The starting design is an 88-residue minibinder that lays a strand and a helix against its target, phosphopantetheine adenylyltransferase from Natranaerobius thermophilus.

Starting design: DEFFDRFALLIVRIHTDEDGNLDVKPRALLYDFEDEGDLIMAKEFLQKFAEWIERNFPDDPNFEENVEEIEEALEELTEARVRRRRRR

Target: MKTVIYPGSFDPPTNGHLDIIQRAARVFDKVIVAVLNNPEKNPMFTVAERRKMLEMITKEYANVEIDDFNGLLVDYVREKQVSIVIKGLRAISDFENEMQMALTNRKLAPDIETIFMMTNHKCSFLSSSVVKEVVAFDGCIEGLVPEQIQDYIIEKRNSQRK

The binder's first strand pairs with a target strand, Val12 and Ile14 making backbone hydrogen bonds to the target's Phe116 and Thr114. From the binder's first helix, Phe45, Phe49 and Trp52 cover a hydrophobic target surface that includes Leu89, Ile92, Phe95 and Met99. Nothing here is measured: structures are predicted, and outcomes come from comparing how the modelled interfaces rate. Each trial edits the reference, the best binder so far, beginning with this design.

What happens on changing arginine 13 to tyrosine, glycine 37 to tyrosine, aspartate 38 to asparagine and alanine 42 to leucine?

Predicted affinity falls, and the edits are dropped. In the reference, Arg13 forms a salt bridge with the target's Glu113, Gly37 and Asp38 sit by its His121, and Ala42 rests against its Met118. Larger side chains might crowd this helix face, but the variant cannot be placed reliably, and no single edit can be blamed.

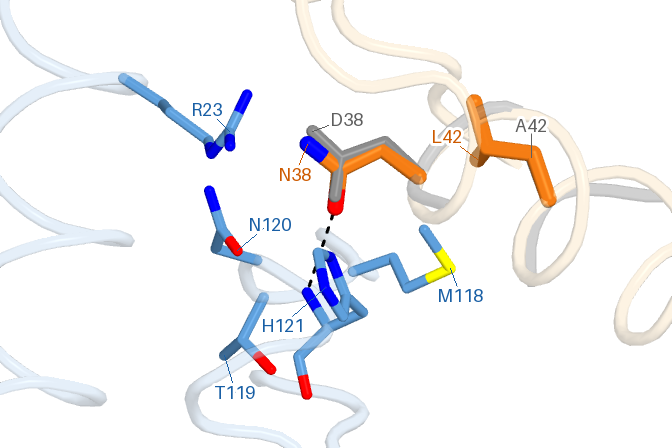
Aspartate 38 to asparagine and alanine 42 to leucine near the target's Met118 and His121, with old side chains gray, new ones orange and target residues blue. Here and below, any dashes link polar atoms that lie close in one sampled model; some don't hold up in repeat predictions, and the text doesn't count them.

How does the design respond to changing glutamate 2 to isoleucine?

Predicted affinity is about the same, so the reference stays. Neither side chain keeps a lasting contact from this loop position, which suggests that the new hydrophobic group has nothing to bury against.

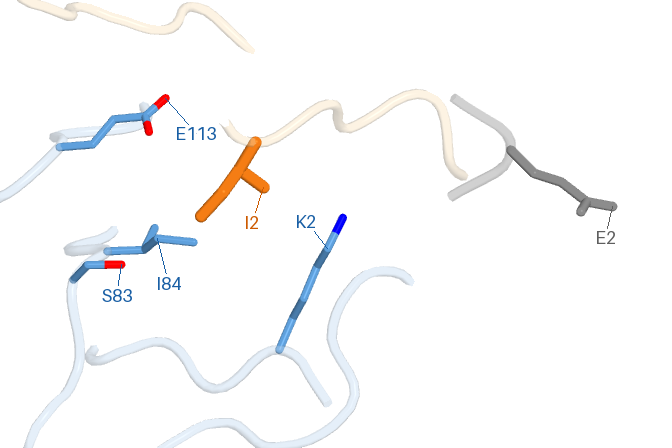
Glutamate 2 to isoleucine, with the old binder laid onto the new pose and the target's Lys2, Ser83, Ile84 and Glu113 drawn.

What follows from phenylalanine 7 to leucine, arginine 13 to glutamine, glutamate 44 to alanine and phenylalanine 45 to alanine?

The result is a poorer predicted binder and is set aside. Phe7 and Glu44 only graze the target in the reference, whereas Arg13 has its salt bridge and Phe45 lies against the target's Leu89, Ala91, Ile92 and Met118. Removing that ring plausibly leaves a hollow, although the combined edits and an uncertain pose leave the cause open.

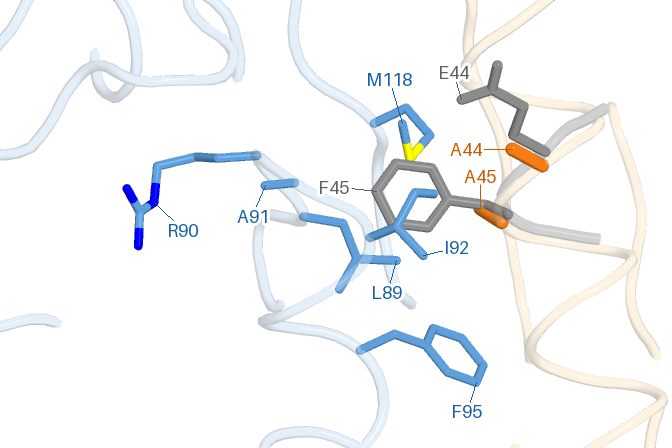
Phenylalanine 45 to alanine and glutamate 44 to alanine, with the target's Leu89, Ala91, Ile92 and Met118.

What does arginine 6 to threonine do?

It leaves predicted affinity essentially level and is not kept. Arg6, in a loop, brushes the target's Arg26 and Val27, while threonine brushes only Arg26. The binder's Asp32 also loses its salt bridge to Arg26, and its His15 gains contact with the target's Glu113. These shifts may be minor or may offset each other.

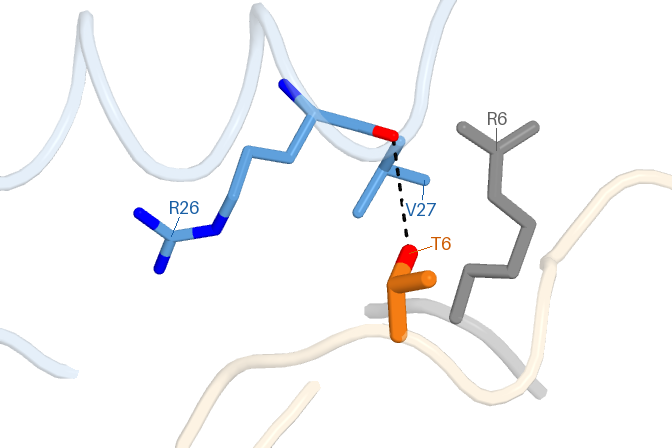
Arginine 6 to threonine beside the target's Arg26 and Val27.

How does a trial fare that combines phenylalanine 3 to leucine, phenylalanine 4 to alanine, aspartate 38 to histidine and phenylalanine 57 to histidine?

It gives a poorer predicted binder, and the reference stands. Beforehand, Phe3 touches the target's Lys2, Val27 and Phe28, Phe4 its Ile115 and Phe57 its Leu103, while Asp38 hydrogen-bonds to the backbone of its His121. Thinning several hydrophobic contacts at once could be costly, but there is no trustworthy pose to check.

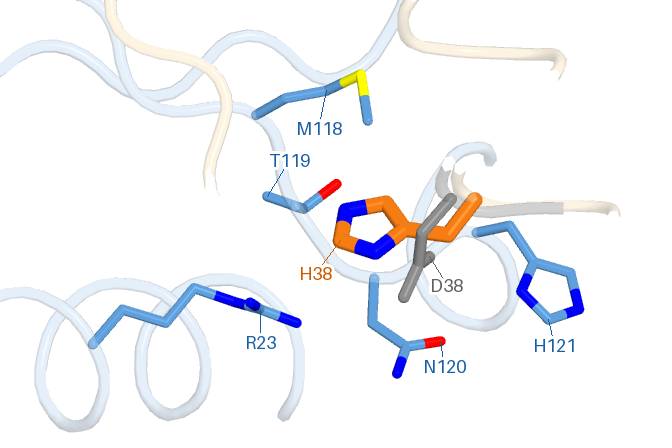
Aspartate 38 to histidine, with the target's Arg23, Met118 and His121.

What about phenylalanine 3 to valine with aspartate 38 to serine?

Predicted affinity holds steady, and neither edit is carried forward. Val3 gives up the ring's contacts, while Ser38 preserves the hydrogen bond to the target's His121 backbone. Salt bridges to the target's Arg26 and Lys122 disappear, and the binder's Phe7 and Glu44 gain contacts. The ring at position 3 appears dispensable in this setting.

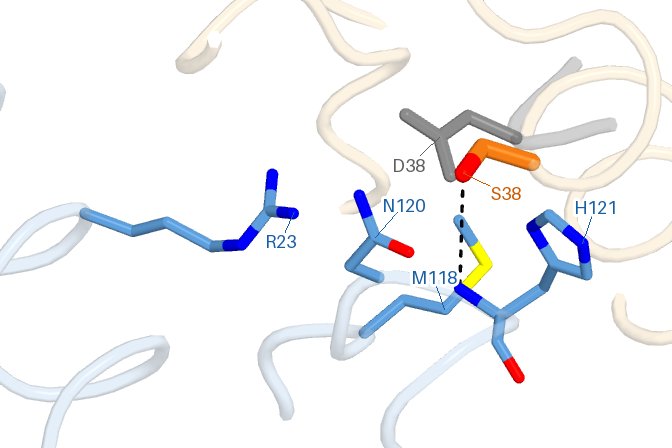
Aspartate 38 to serine near the target's Asn120 and His121.

What is the effect of isoleucine 11 to methionine?

Predicted affinity rises, and this design becomes the reference. From the binder's first strand, Ile11 touches only the target's Ile115, but Met11 also reaches its Val27 and Met117. A longer, flexible, unbranched side chain probably fits this spread-out hydrophobic patch better. Elsewhere, the binder's Phe49 picks up the target's Leu89.

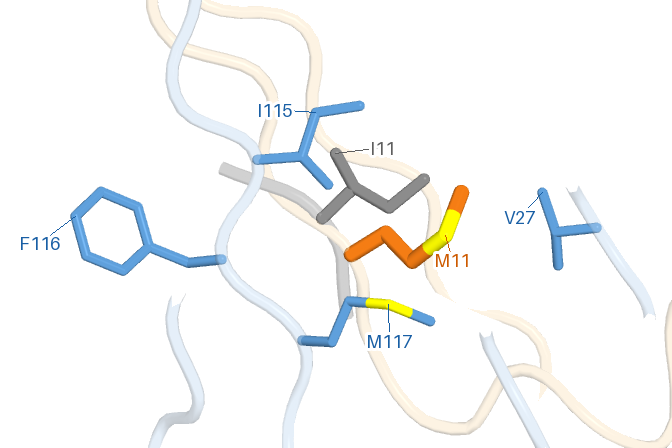
Isoleucine 11 to methionine among the target's Val27, Ile115 and Met117.

Where do histidine 15 to serine and threonine 16 to serine take the design?

They make it a far better predicted binder, and both enter the reference. Ser15 lies against the target's Glu113 as histidine does, and Ser16 keeps the hydroxyl chemistry and the hydrogen bond to the target's Arg106 while losing touch with its Pro110. These contacts do not explain so large a gain, and neither edit can be credited alone.

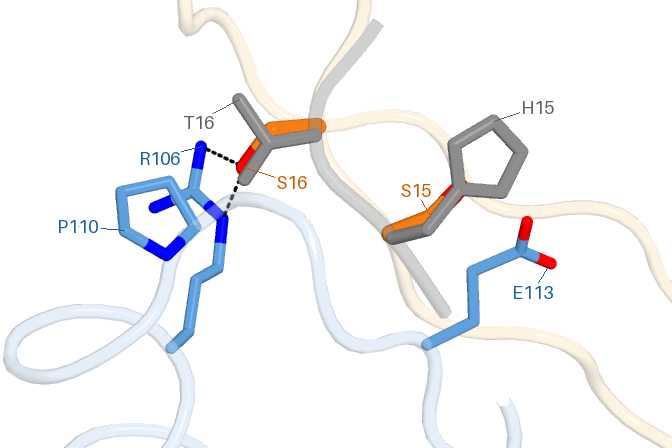
Histidine 15 to serine and threonine 16 to serine, with the target's Arg106, Pro110 and Glu113.

What comes of arginine 6 to glycine, phenylalanine 45 to isoleucine, lysine 48 to phenylalanine and asparagine 56 to histidine?

Predicted affinity falls, so the reference is retained. Ile45 keeps the target's Leu89 and Met118 but misses its Ala91, Ile92 and Phe95, and position 48 also lets go of Ile92. Gly6 loses the hydrogen bond that Arg6 now makes to the target's Val27 backbone, while position 56 remains marginal. Reduced hydrophobic coverage is a likely contributor, though it is not isolated.

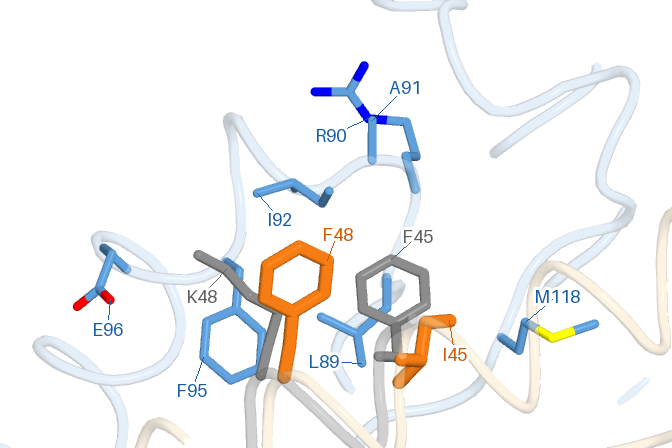
Phenylalanine 45 to isoleucine and lysine 48 to phenylalanine, with the target's Leu89, Ile92, Phe95 and Met118.

How does valine 12 to isoleucine turn out?

Predicted affinity falls sharply, and valine stays. The backbone hydrogen bond to the target's Phe116 survives, but the binder's Phe49 loses contact with the target's Leu89 and Phe116. The extra carbon may crowd a tight space and displace that ring, showing how a conservative edit can act through another residue.

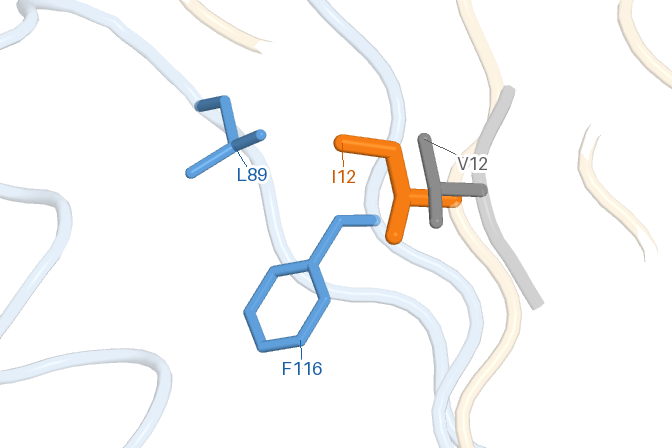
Valine 12 to isoleucine beside the target's Leu89 and Phe116.

What results from phenylalanine 4 to aspartate, arginine 13 to serine, isoleucine 14 to valine and lysine 48 to alanine?

This is a better predicted binder, and all four edits pass into the reference. Ser13 trades the salt bridge with the target's Glu113 for a hydrogen bond, and the binder's Arg27 takes over the charge pairing. Val14 preserves the strand contacts, Ala48 keeps the target's Phe95 but loses its Ile92, and Asp4 skims its Arg26 and Val27, replacing a ring that by now has no stable contact. The rearrangement around Glu113 may help, but the gain belongs to the set.

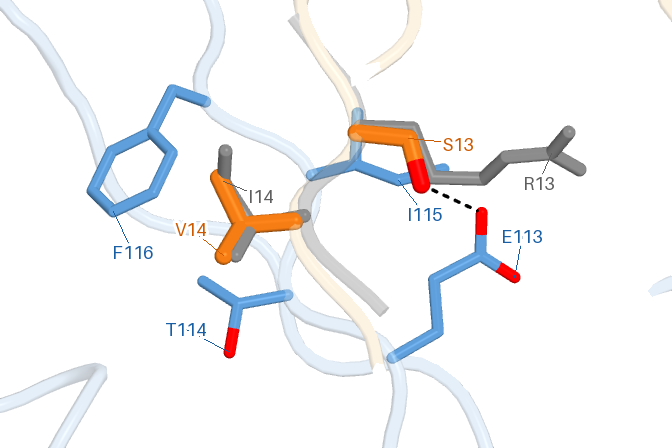
Isoleucine 14 to valine and arginine 13 to serine along the target's strand from Glu113 to Phe116.

How do alanine 8 to valine, leucine 9 to alanine, serine 15 to threonine and phenylalanine 45 to methionine perform together?

They yield a poorer predicted binder and are discarded. Ala9 loses the target's Met118 and scarcely reaches its Arg23, while Met45 keeps most of the ring's partners but not the target's Phe95. Val8 adds a backbone hydrogen bond to Arg23, and Thr15 hydrogen-bonds to the target's Arg106 and Ile112. The lost packing seems to outweigh these polar gains.

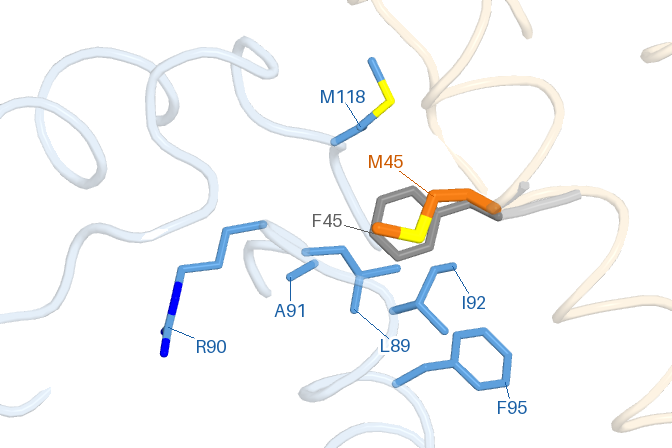
Phenylalanine 45 to methionine, with the target's Leu89, Ile92, Phe95 and Met118.

What happens when glutamate 2 to isoleucine is paired with phenylalanine 49 to alanine?

The design is a far poorer predicted binder, and the reference stands. Phe49 contacts the target's Leu89, Phe95, Met99 and Phe116, whereas alanine reaches only Phe95. Ile2 finds no lasting partner and is neutral alone in an earlier background, so the missing ring is the likely cause.

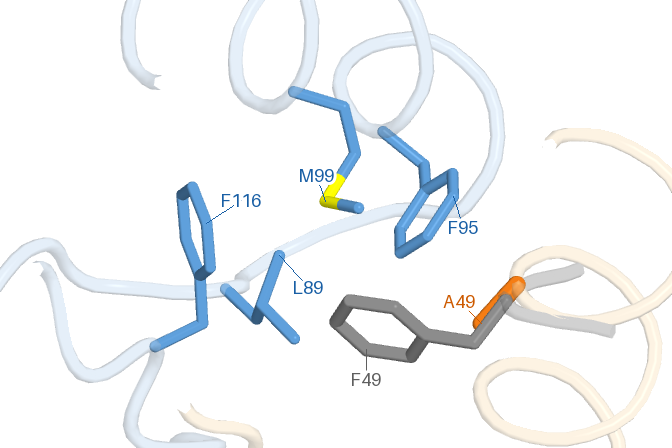
Phenylalanine 49 to alanine, with the target's Leu89, Phe95, Met99 and Phe116.

What do aspartate 32 to lysine and aspartate 38 to phenylalanine bring?

Predicted affinity barely moves, and the edits are not adopted. Position 32 makes no sustained contact either way. Phe38 gives up hydrogen bonding with the target's His121 and leans on its Met118 instead, while the binder's Asp35 loses its salt bridge to the target's Lys122. Hydrophobic contact may compensate for the polar losses.

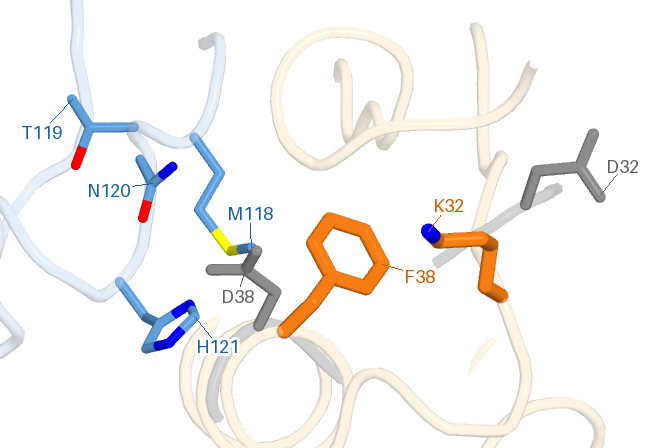
Aspartate 38 to phenylalanine and aspartate 32 to lysine, with the target's Met118 through His121.

What difference does aspartate 4 to glutamate make?

Predicted affinity is much the same, so aspartate remains. Asp4 lightly touches the target's Arg26 and Val27, and Glu4 only Val27. Lengthening an acidic side chain on such a loosely engaged loop apparently matters little.

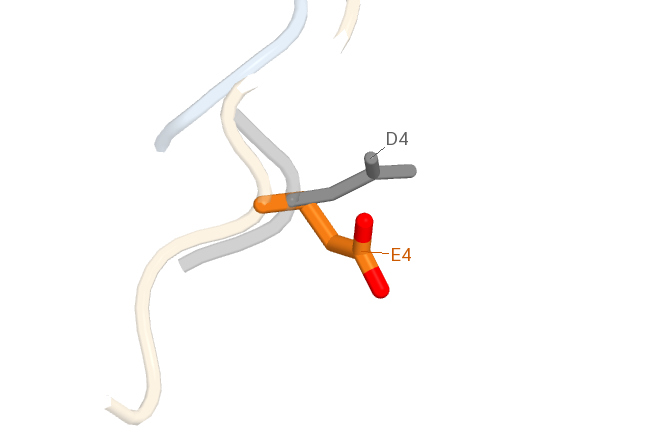
Aspartate 4 to glutamate, with no target residue close enough to be drawn.

The best design overall is the reference carrying Asp4, Met11, Ser13, Val14, Ser15, Ser16 and Ala48. It is a far better predicted binder than the starting design, and its interface is modelled with confidence.

Final design: DEFDDRFALLMVSVSSDEDGNLDVKPRALLYDFEDEGDLIMAKEFLQAFAEWIERNFPDDPNFEENVEEIEEALEELTEARVRRRRRR

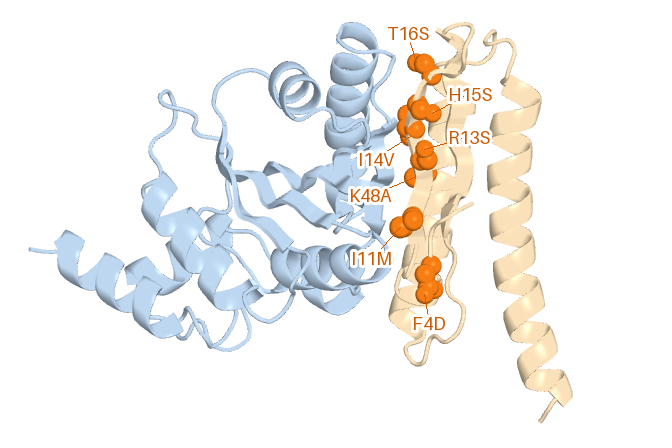
The whole final complex, with the target pale blue, the binder pale orange and side chains that differ from the start as orange spheres.

Against this target, the predictions favor a binder strand paired with the target's Thr114, Phe116 and Met118. On that strand they prefer a long, flexible hydrophobic residue at 11 and compact valine at 12. Small polar residues at 13, 15 and 16 suit the region around the target's Glu113 and Arg106, with the binder's Arg27 supplying a salt bridge, although that evidence comes from grouped edits.

On the binder's helix, the predictions favor aromatic rings over the target's Leu89, Phe95 and Met99: most clearly Phe49 and probably Phe45, with Trp52 in contact but untested. Binder positions 2, 4, 6 and 32 tolerate some change, and 38 accepts serine or phenylalanine in the pairs tried. The edits to avoid are enlarging Val12, removing the ring at 49 and, less certainly, replacing Phe45 or trimming Leu9.